The starting design is a 68-residue minibinder with three helices, set against a helical patch on uridine/cytidine kinase from Roseibium alexandrii. All structures and outcomes here are computed, with no measured affinities behind them.

Target sequence: MLVLITGASCSGKTSFARNLSAVQPYQLDLYDGVETLLPELETRHPDAEGSVVIEGLLSGSVSASRELIERCDCVIVLQTPITIRLLRSLRRDGISGWIRFIRNEFAWSRYCAPLLKPSETTVPIRHVSWQPERVGPA

Starting binder: MDKEEFVEKLKYIITLLAKLLPPDPETQKLVQELIQFVKDYADSDDDDEDEVFDKLQEPIEKYPKRRR

Folding the sequences together gives this model.
């Protein structure tokens, strides 16, 4: 079983992926585009036996990104509000990282999200809404 | 995305940044500098989005206050 955990920057992809599986997920940030990950998946998981979790932002070749999506049994998209994601970015990286946050916002809207439209894939896509730590803080 | 939509999204994110940062004079100066860069870009004939990101980084580098 192959699962992709994705979402806009600072949506909580890494934590979600680690809680989903006991095995360390593949982190797309460690690869130079999806095309550099695909050969490793073929080598380590030729039959997709067991559970494989990949998390991160899609990048690189569009055809490689589509190939990865189509190999998945499910794609999970984290829908964390931008205000929360920006706050997380500021806490983690300080203000010096906010340009990278903005670049990733455009990369998500222009590249990643379009590849996940129902018209672009038949793979089951599950959207996960963000839950605050408590409901109704007043 | 045309230039007007790009500018509008940048202004929106700068507004969110301003709400999340401490309301001190240095933060307000930074926010004003970022807004001014976006306004100058909007009024220019330039449409190079990558150059905008590089220029937005300049006020950010001044904000951390580390002397080098």
């Amino acid at each position: 079983m192959l699962v992709l955990i994705t979402g806009a920057s600072c949506s909580g992809k890494t934590s979600f992926a680690r809680n989903l599986s006991a095995v360390q997920p593949y982190q797309l940030d460690l690869y130079d585009g999806v095309e550099t990950l695909l050969p490793e998946l073929e080598t380590r998981h030729p039959d997709a036996e067991g559970s494989v979790v990949i998390e991160g932002l899609l990048s690189g070749s569009v055809s490689a990104s589509r190939e990865l999506i189509e190999r998945c049994d499910c794609v999970i998209v984290l829908q964390t509000p931008i205000t929360i994601r920006l706050l997380r970015s500021l806490r983690r990286d300080g203000i010096s990282g906010w340009i990278r946050f903005i670049r990733n916002e455009f990369a998500w809207s222009r590249y990643c999200a379009p590849l996940l439209k129902p018209s672009e894939t038949t793979v089951p896509i599950r959207h996960v809404s963000w839950q605050p730590e408590r409901v109704g803080p007043a | 995305m045309d230039k007007e939509e790009f500018v509008e999204k940048l202004k929106y994110i700068i507004t969110l940044l301003a709400k999340l940062l401490p309301p001190d004079p240095e933060t307000q100066k930074l926010v004003q500098e970022l807004i001014q860069f976006v306004k100058d870009y909007a009024d220019s004939d330039d449409d190079d989005e990558d150059e905008v990101f590089d220029k937005l980084q300049e006020p950010i580098e001044k904000y951390p206050k580390r002397r080098r």

The binder's first helix lies along a hydrophobic strip of the target that includes I82, L86, L90, W98, I102 and F106. Its third helix covers target I95, I99 and I102 and forms salt bridges with R103 and R110, while the second helix touches I95 and W98. Each mutant below is compared with the parent sequence, meaning the best design up to that point.

## What do K9W and E49P do together?

The mutant ranks lower. In the parent sequence, binder K9 rests on target F106 and hydrogen-bonds to S109, while binder E49 forms a salt bridge with target R110. Tryptophan instead meets I102 and E105, and proline meets F106. Both polar links disappear, so either substitution could be responsible.

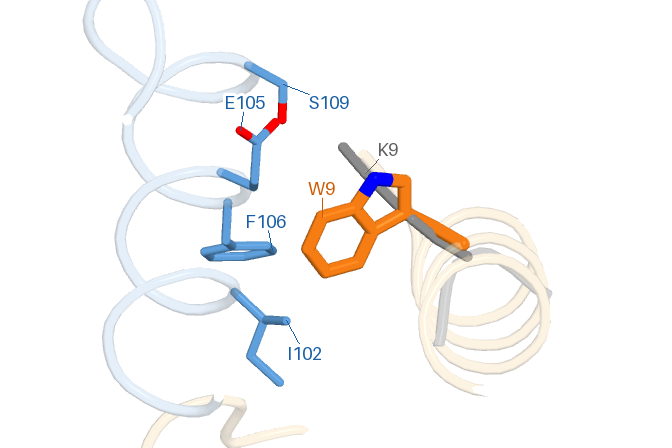
K9W near target I102, E105, F106 and S109, with the old side chain gray, the new one orange and the target's residues blue. These views use one predicted model apiece and draw its polar contacts as dashes; some don't hold up in repeat predictions, and the text doesn't count them.

## How does F53A fare?

Predicted binding is far weaker. Binder F53, on the third helix, lies against target I102, R103 and F106. With alanine there, no reliable binding pose emerges. A methyl group presumably leaves too much of the ring's space empty.

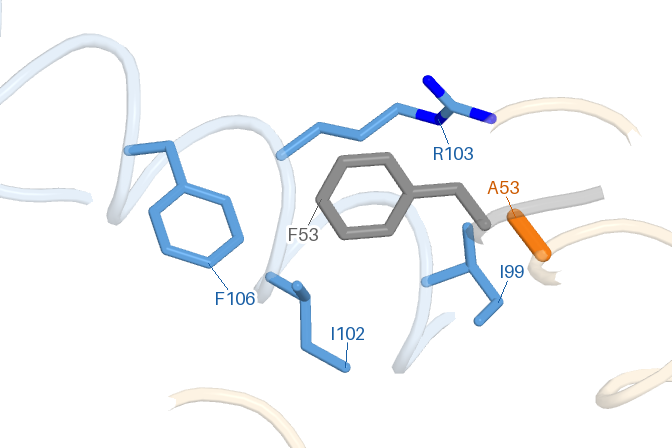
F53A with target I99, I102, R103 and F106.

## What happens with K9M?

The predicted effect is negative. Methionine keeps lysine's contact with target F106 and also touches E105, but loses the hydrogen bond to S109. The two side chains have similar reach, which suggests that lysine's charged tip matters here.

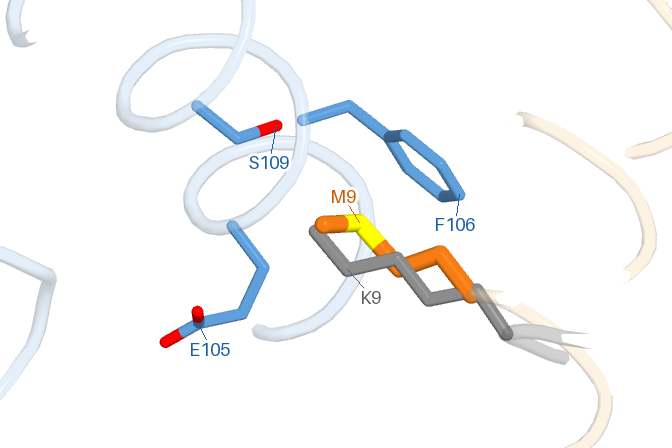
K9M beside target E105, F106 and S109.

## What about F53D?

This mutant ranks far lower, and again the complex cannot be modelled with confidence. Aspartate could in principle pair with target R103, but it is short and charged, probably a poor replacement for a ring that also covers I102 and F106.

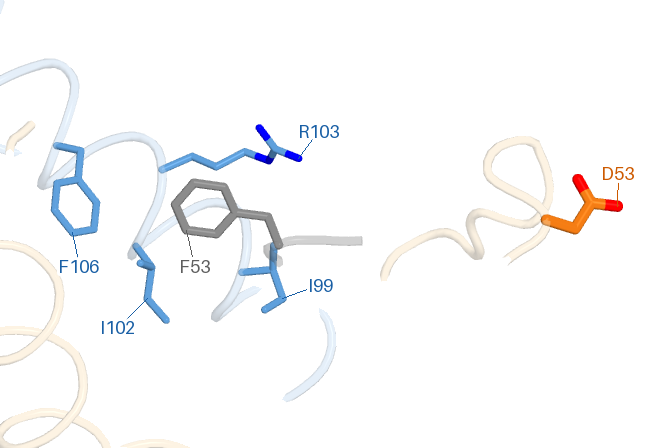
F53D, laid onto the parent's pose, with target I99, I102, R103 and F106.

## Does M1F change anything?

Predicted binding is about the same. Methionine at the binder's N-terminus leans on target R110, whereas phenylalanine only grazes it. The binder also loses the D54 salt bridge to target R103 and the Q57 contact with I99, without an evident cost.

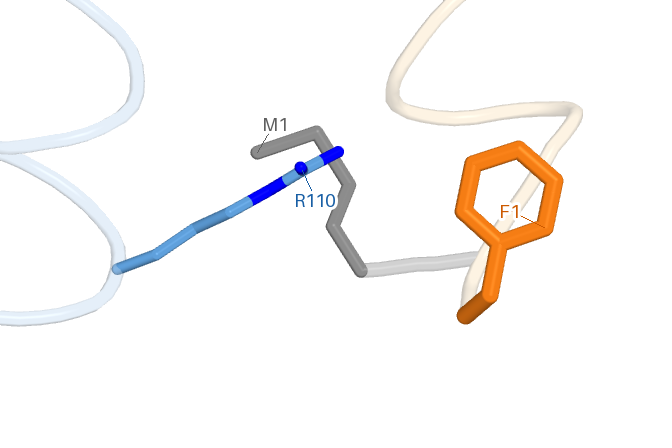
M1F near target R110, with the old binder laid onto the new pose.

## How does F6L compare?

The substitution is computed to be unfavorable. Both side chains touch target F106 from the binder's first helix, so the contacts alone do not explain the drop. An aromatic ring may cover F106 better than the smaller leucine does.

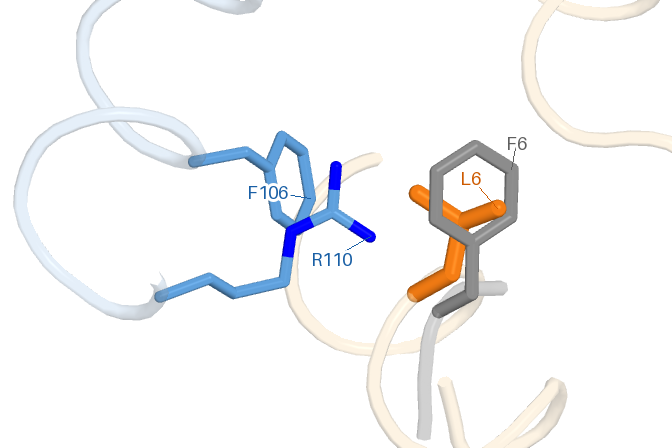
F6L beside target F106 and R110.

## What comes of K39D with Q57E?

Predicted binding is stronger, and this mutant becomes the parent sequence. Binder position 39, on the second helix, has no consistent target contact before or after. Glutamate at binder position 57 touches target I99, just as glutamine did. The added negative charge might complement nearby target arginines, but no new salt bridge appears, and neither substitution can be credited alone.

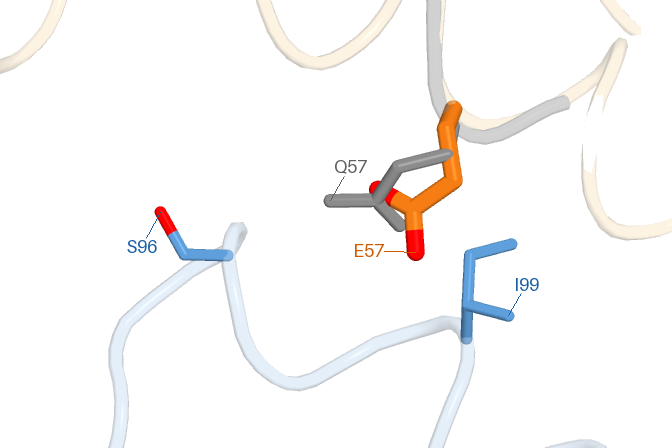
Q57E beside target S96 and I99.

## How do K9W and F53L combine?

The predicted effect is strongly negative. Binder W9 touches target I102, E105 and F106 but gives up the S109 hydrogen bond. Leucine at 53 keeps I102, R103 and F106 while losing I99, which the ring reaches in this parent. The salt bridge from binder D50 to R103 also goes. The damage cannot be divided between the two substitutions.

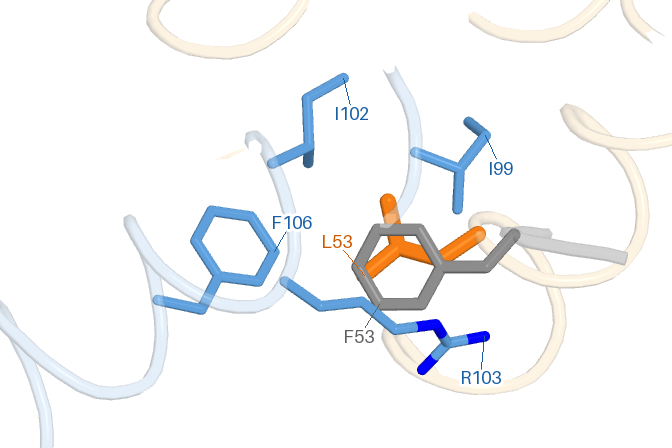
F53L with target I99, I102, R103 and F106.

## What do K9E and I14M bring?

The pair ranks lower. Binder M14 stays against target W98, as isoleucine did. E9 still touches target F106, but reverses the charge and loses the S109 hydrogen bond. That loss is shared by every replacement of K9 so far, though I14M and shifts in the surrounding packing could also contribute.

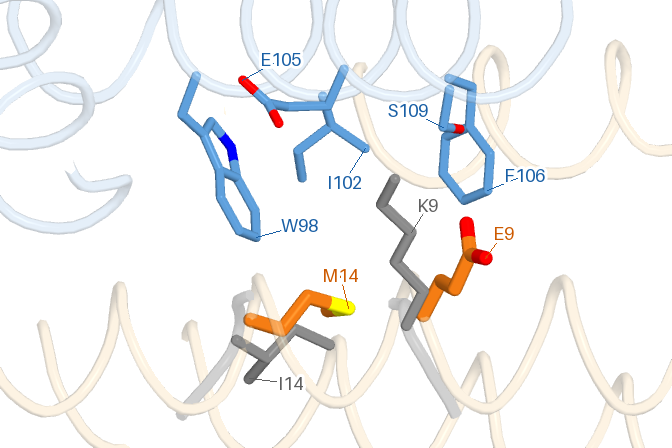
K9E and I14M with target W98, I102, E105, F106 and S109.

## Does I13L make a difference?

The predicted effect is positive, and L13 is carried forward. Isoleucine at this first-helix position touches target W98, I102 and E105, while leucine retains only I102, so the contacts do not account for the gain. Leucine branches farther from the backbone, which generally suits helices and may let it fit better against I102.

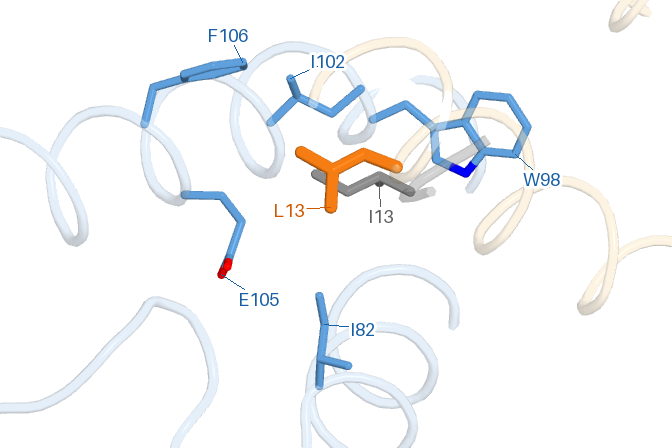
I13L among target I82, W98, I102, E105 and F106.

## What about L13I with F53V?

Predicted binding is weaker. Restored binder I13 meets target W98 and E105 instead of I102. Valine at 53 keeps I102 but lets go of I99, R103 and F106, and binder K9 loses its bond to S109. The smaller side chain plausibly hurts, but undoing the previous gain could also explain the result.

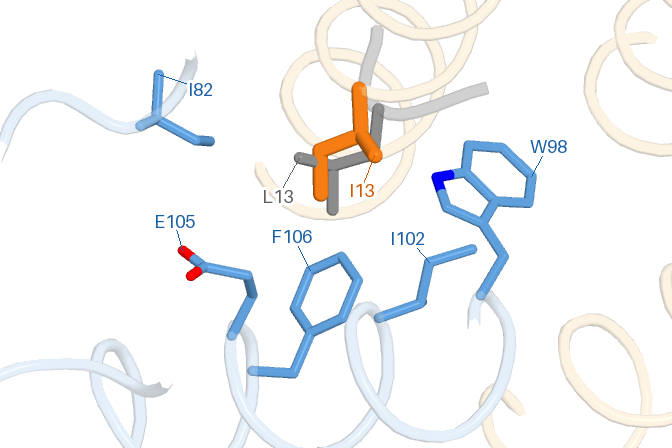
L13I among target I82, W98, I102, E105 and F106.

## How does L17Y turn out?

The ranking is essentially unchanged, so the parent sequence keeps L17. That leucine, on the first helix, rests on target W98. Tyrosine adds L86 and L90 and hydrogen-bonds to the backbone of target G94. Binder L21 also gains contact with L90 as L20 loses it. There seems to be room for a ring, but extra contacts bring no clear advantage.

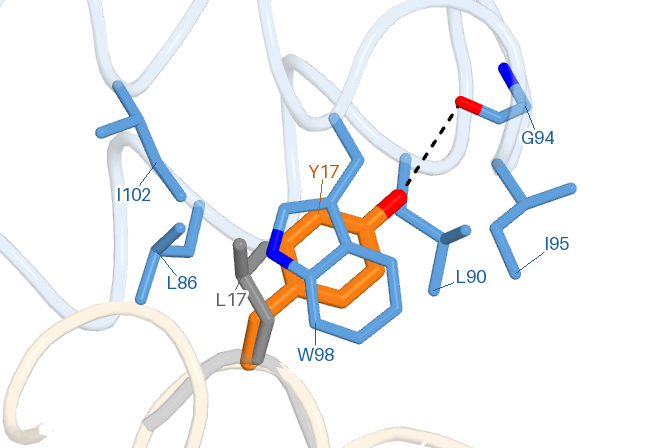
L17Y with target L86, L90, G94, I95, W98 and I102.

## What does E49Q do?

It is computed to be favorable, and Q49 joins the parent sequence. The binder's salt bridge with target R110 becomes a hydrogen bond. On the first helix, binder K9 gains contact with target E105, and binder L10 and L13 with F106. A neutral amide may satisfy R110 while letting that helix settle closer.

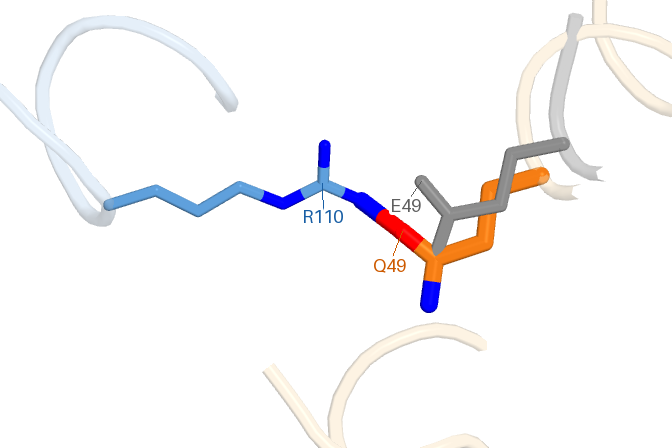
E49Q beside target R110.

## And L13N?

Predicted binding is much weaker, and the binder adopts a different pose. Binder L13 sits against target I102, E105 and F106, whereas asparagine ends up at I82, hydrogen-bonded to T83. A small polar side chain probably cannot hold the largely hydrophobic spot that leucine occupies.

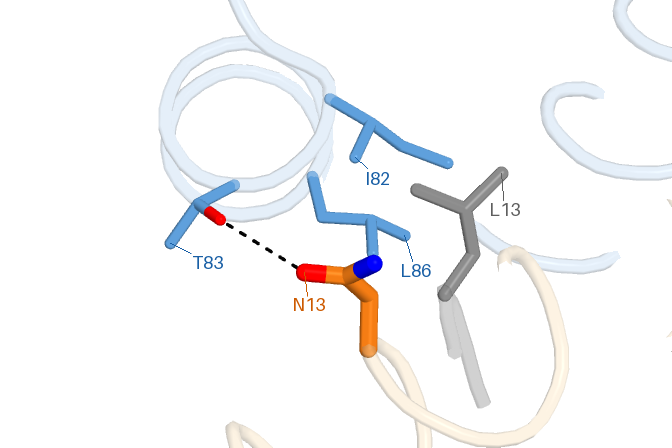
L13N near target I82, T83 and L86, with the old binder laid onto the new pose.

## How do Q49P and I60V fare together?

This mutant ranks lower. Binder P49 cannot make glutamine's hydrogen bond and only brushes target R110. Valine at binder position 60 keeps isoleucine's contacts with target I95, W98 and I99, though with less bulk. The lost bond and looser packing are both possible causes.

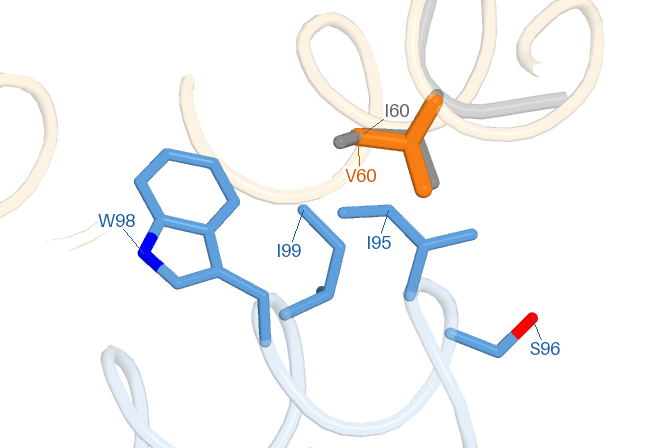
I60V with target I95, S96, W98 and I99.

## What happens with L10I?

The substitution is computed to be strongly unfavorable. Either side chain at binder position 10 touches target F106, but the neighbors change: binder K9 loses its packing and backbone hydrogen bond with target E105, and binder L13 loses F106. Branching close to the backbone may disturb how the first helix sits.

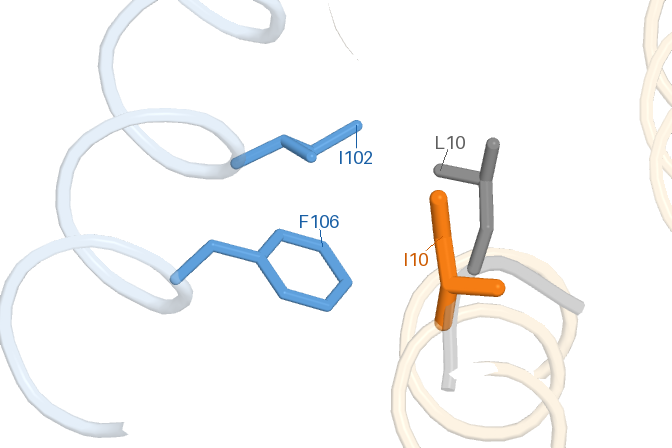
L10I beside target I102 and F106.

## What does this target want from a binder?

The best design carries I13L, K39D, Q57E and E49Q. It ranks far higher than the start, and its interface is predicted with confidence.

Final binder: MDKEEFVEKLKYLITLLAKLLPPDPETQKLVQELIQFVDDYADSDDDDQDEVFDKLEEPIEKYPKRRR

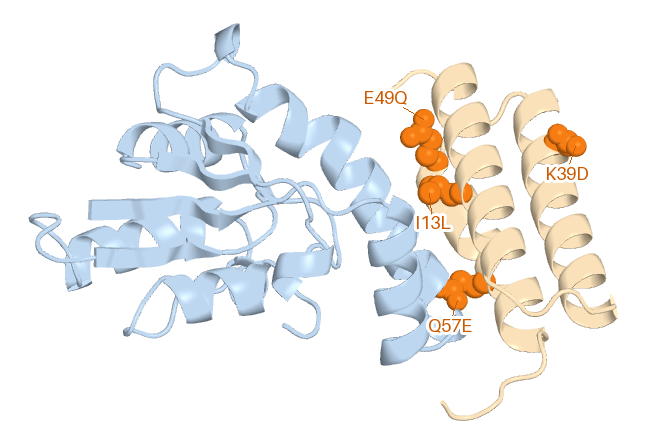
The final complex, with the target pale blue, the binder pale orange and side chains that differ from the start as orange spheres.

The predictions favor a hydrophobic core around target I102 and F106, built from phenylalanine at binder positions 53 and 6 and leucine at 10 and 13. Binder I14, L17, L20 and I60 extend the packing across target W98, L90, L86 and I95, and position 17 also tolerates tyrosine.

Around that core, the predictions favor lysine at binder position 9, reaching target E105 and S109, and glutamine at 49, bonded to R110. Binder D39 and E57 are supported only as a pair. They disfavor small or charged residues at 53, asparagine at 13, isoleucine at 10 or 13, leucine at 6, and giving up K9. Proline at 49 appears only in lower-ranking double mutants, so its own cost remains uncertain.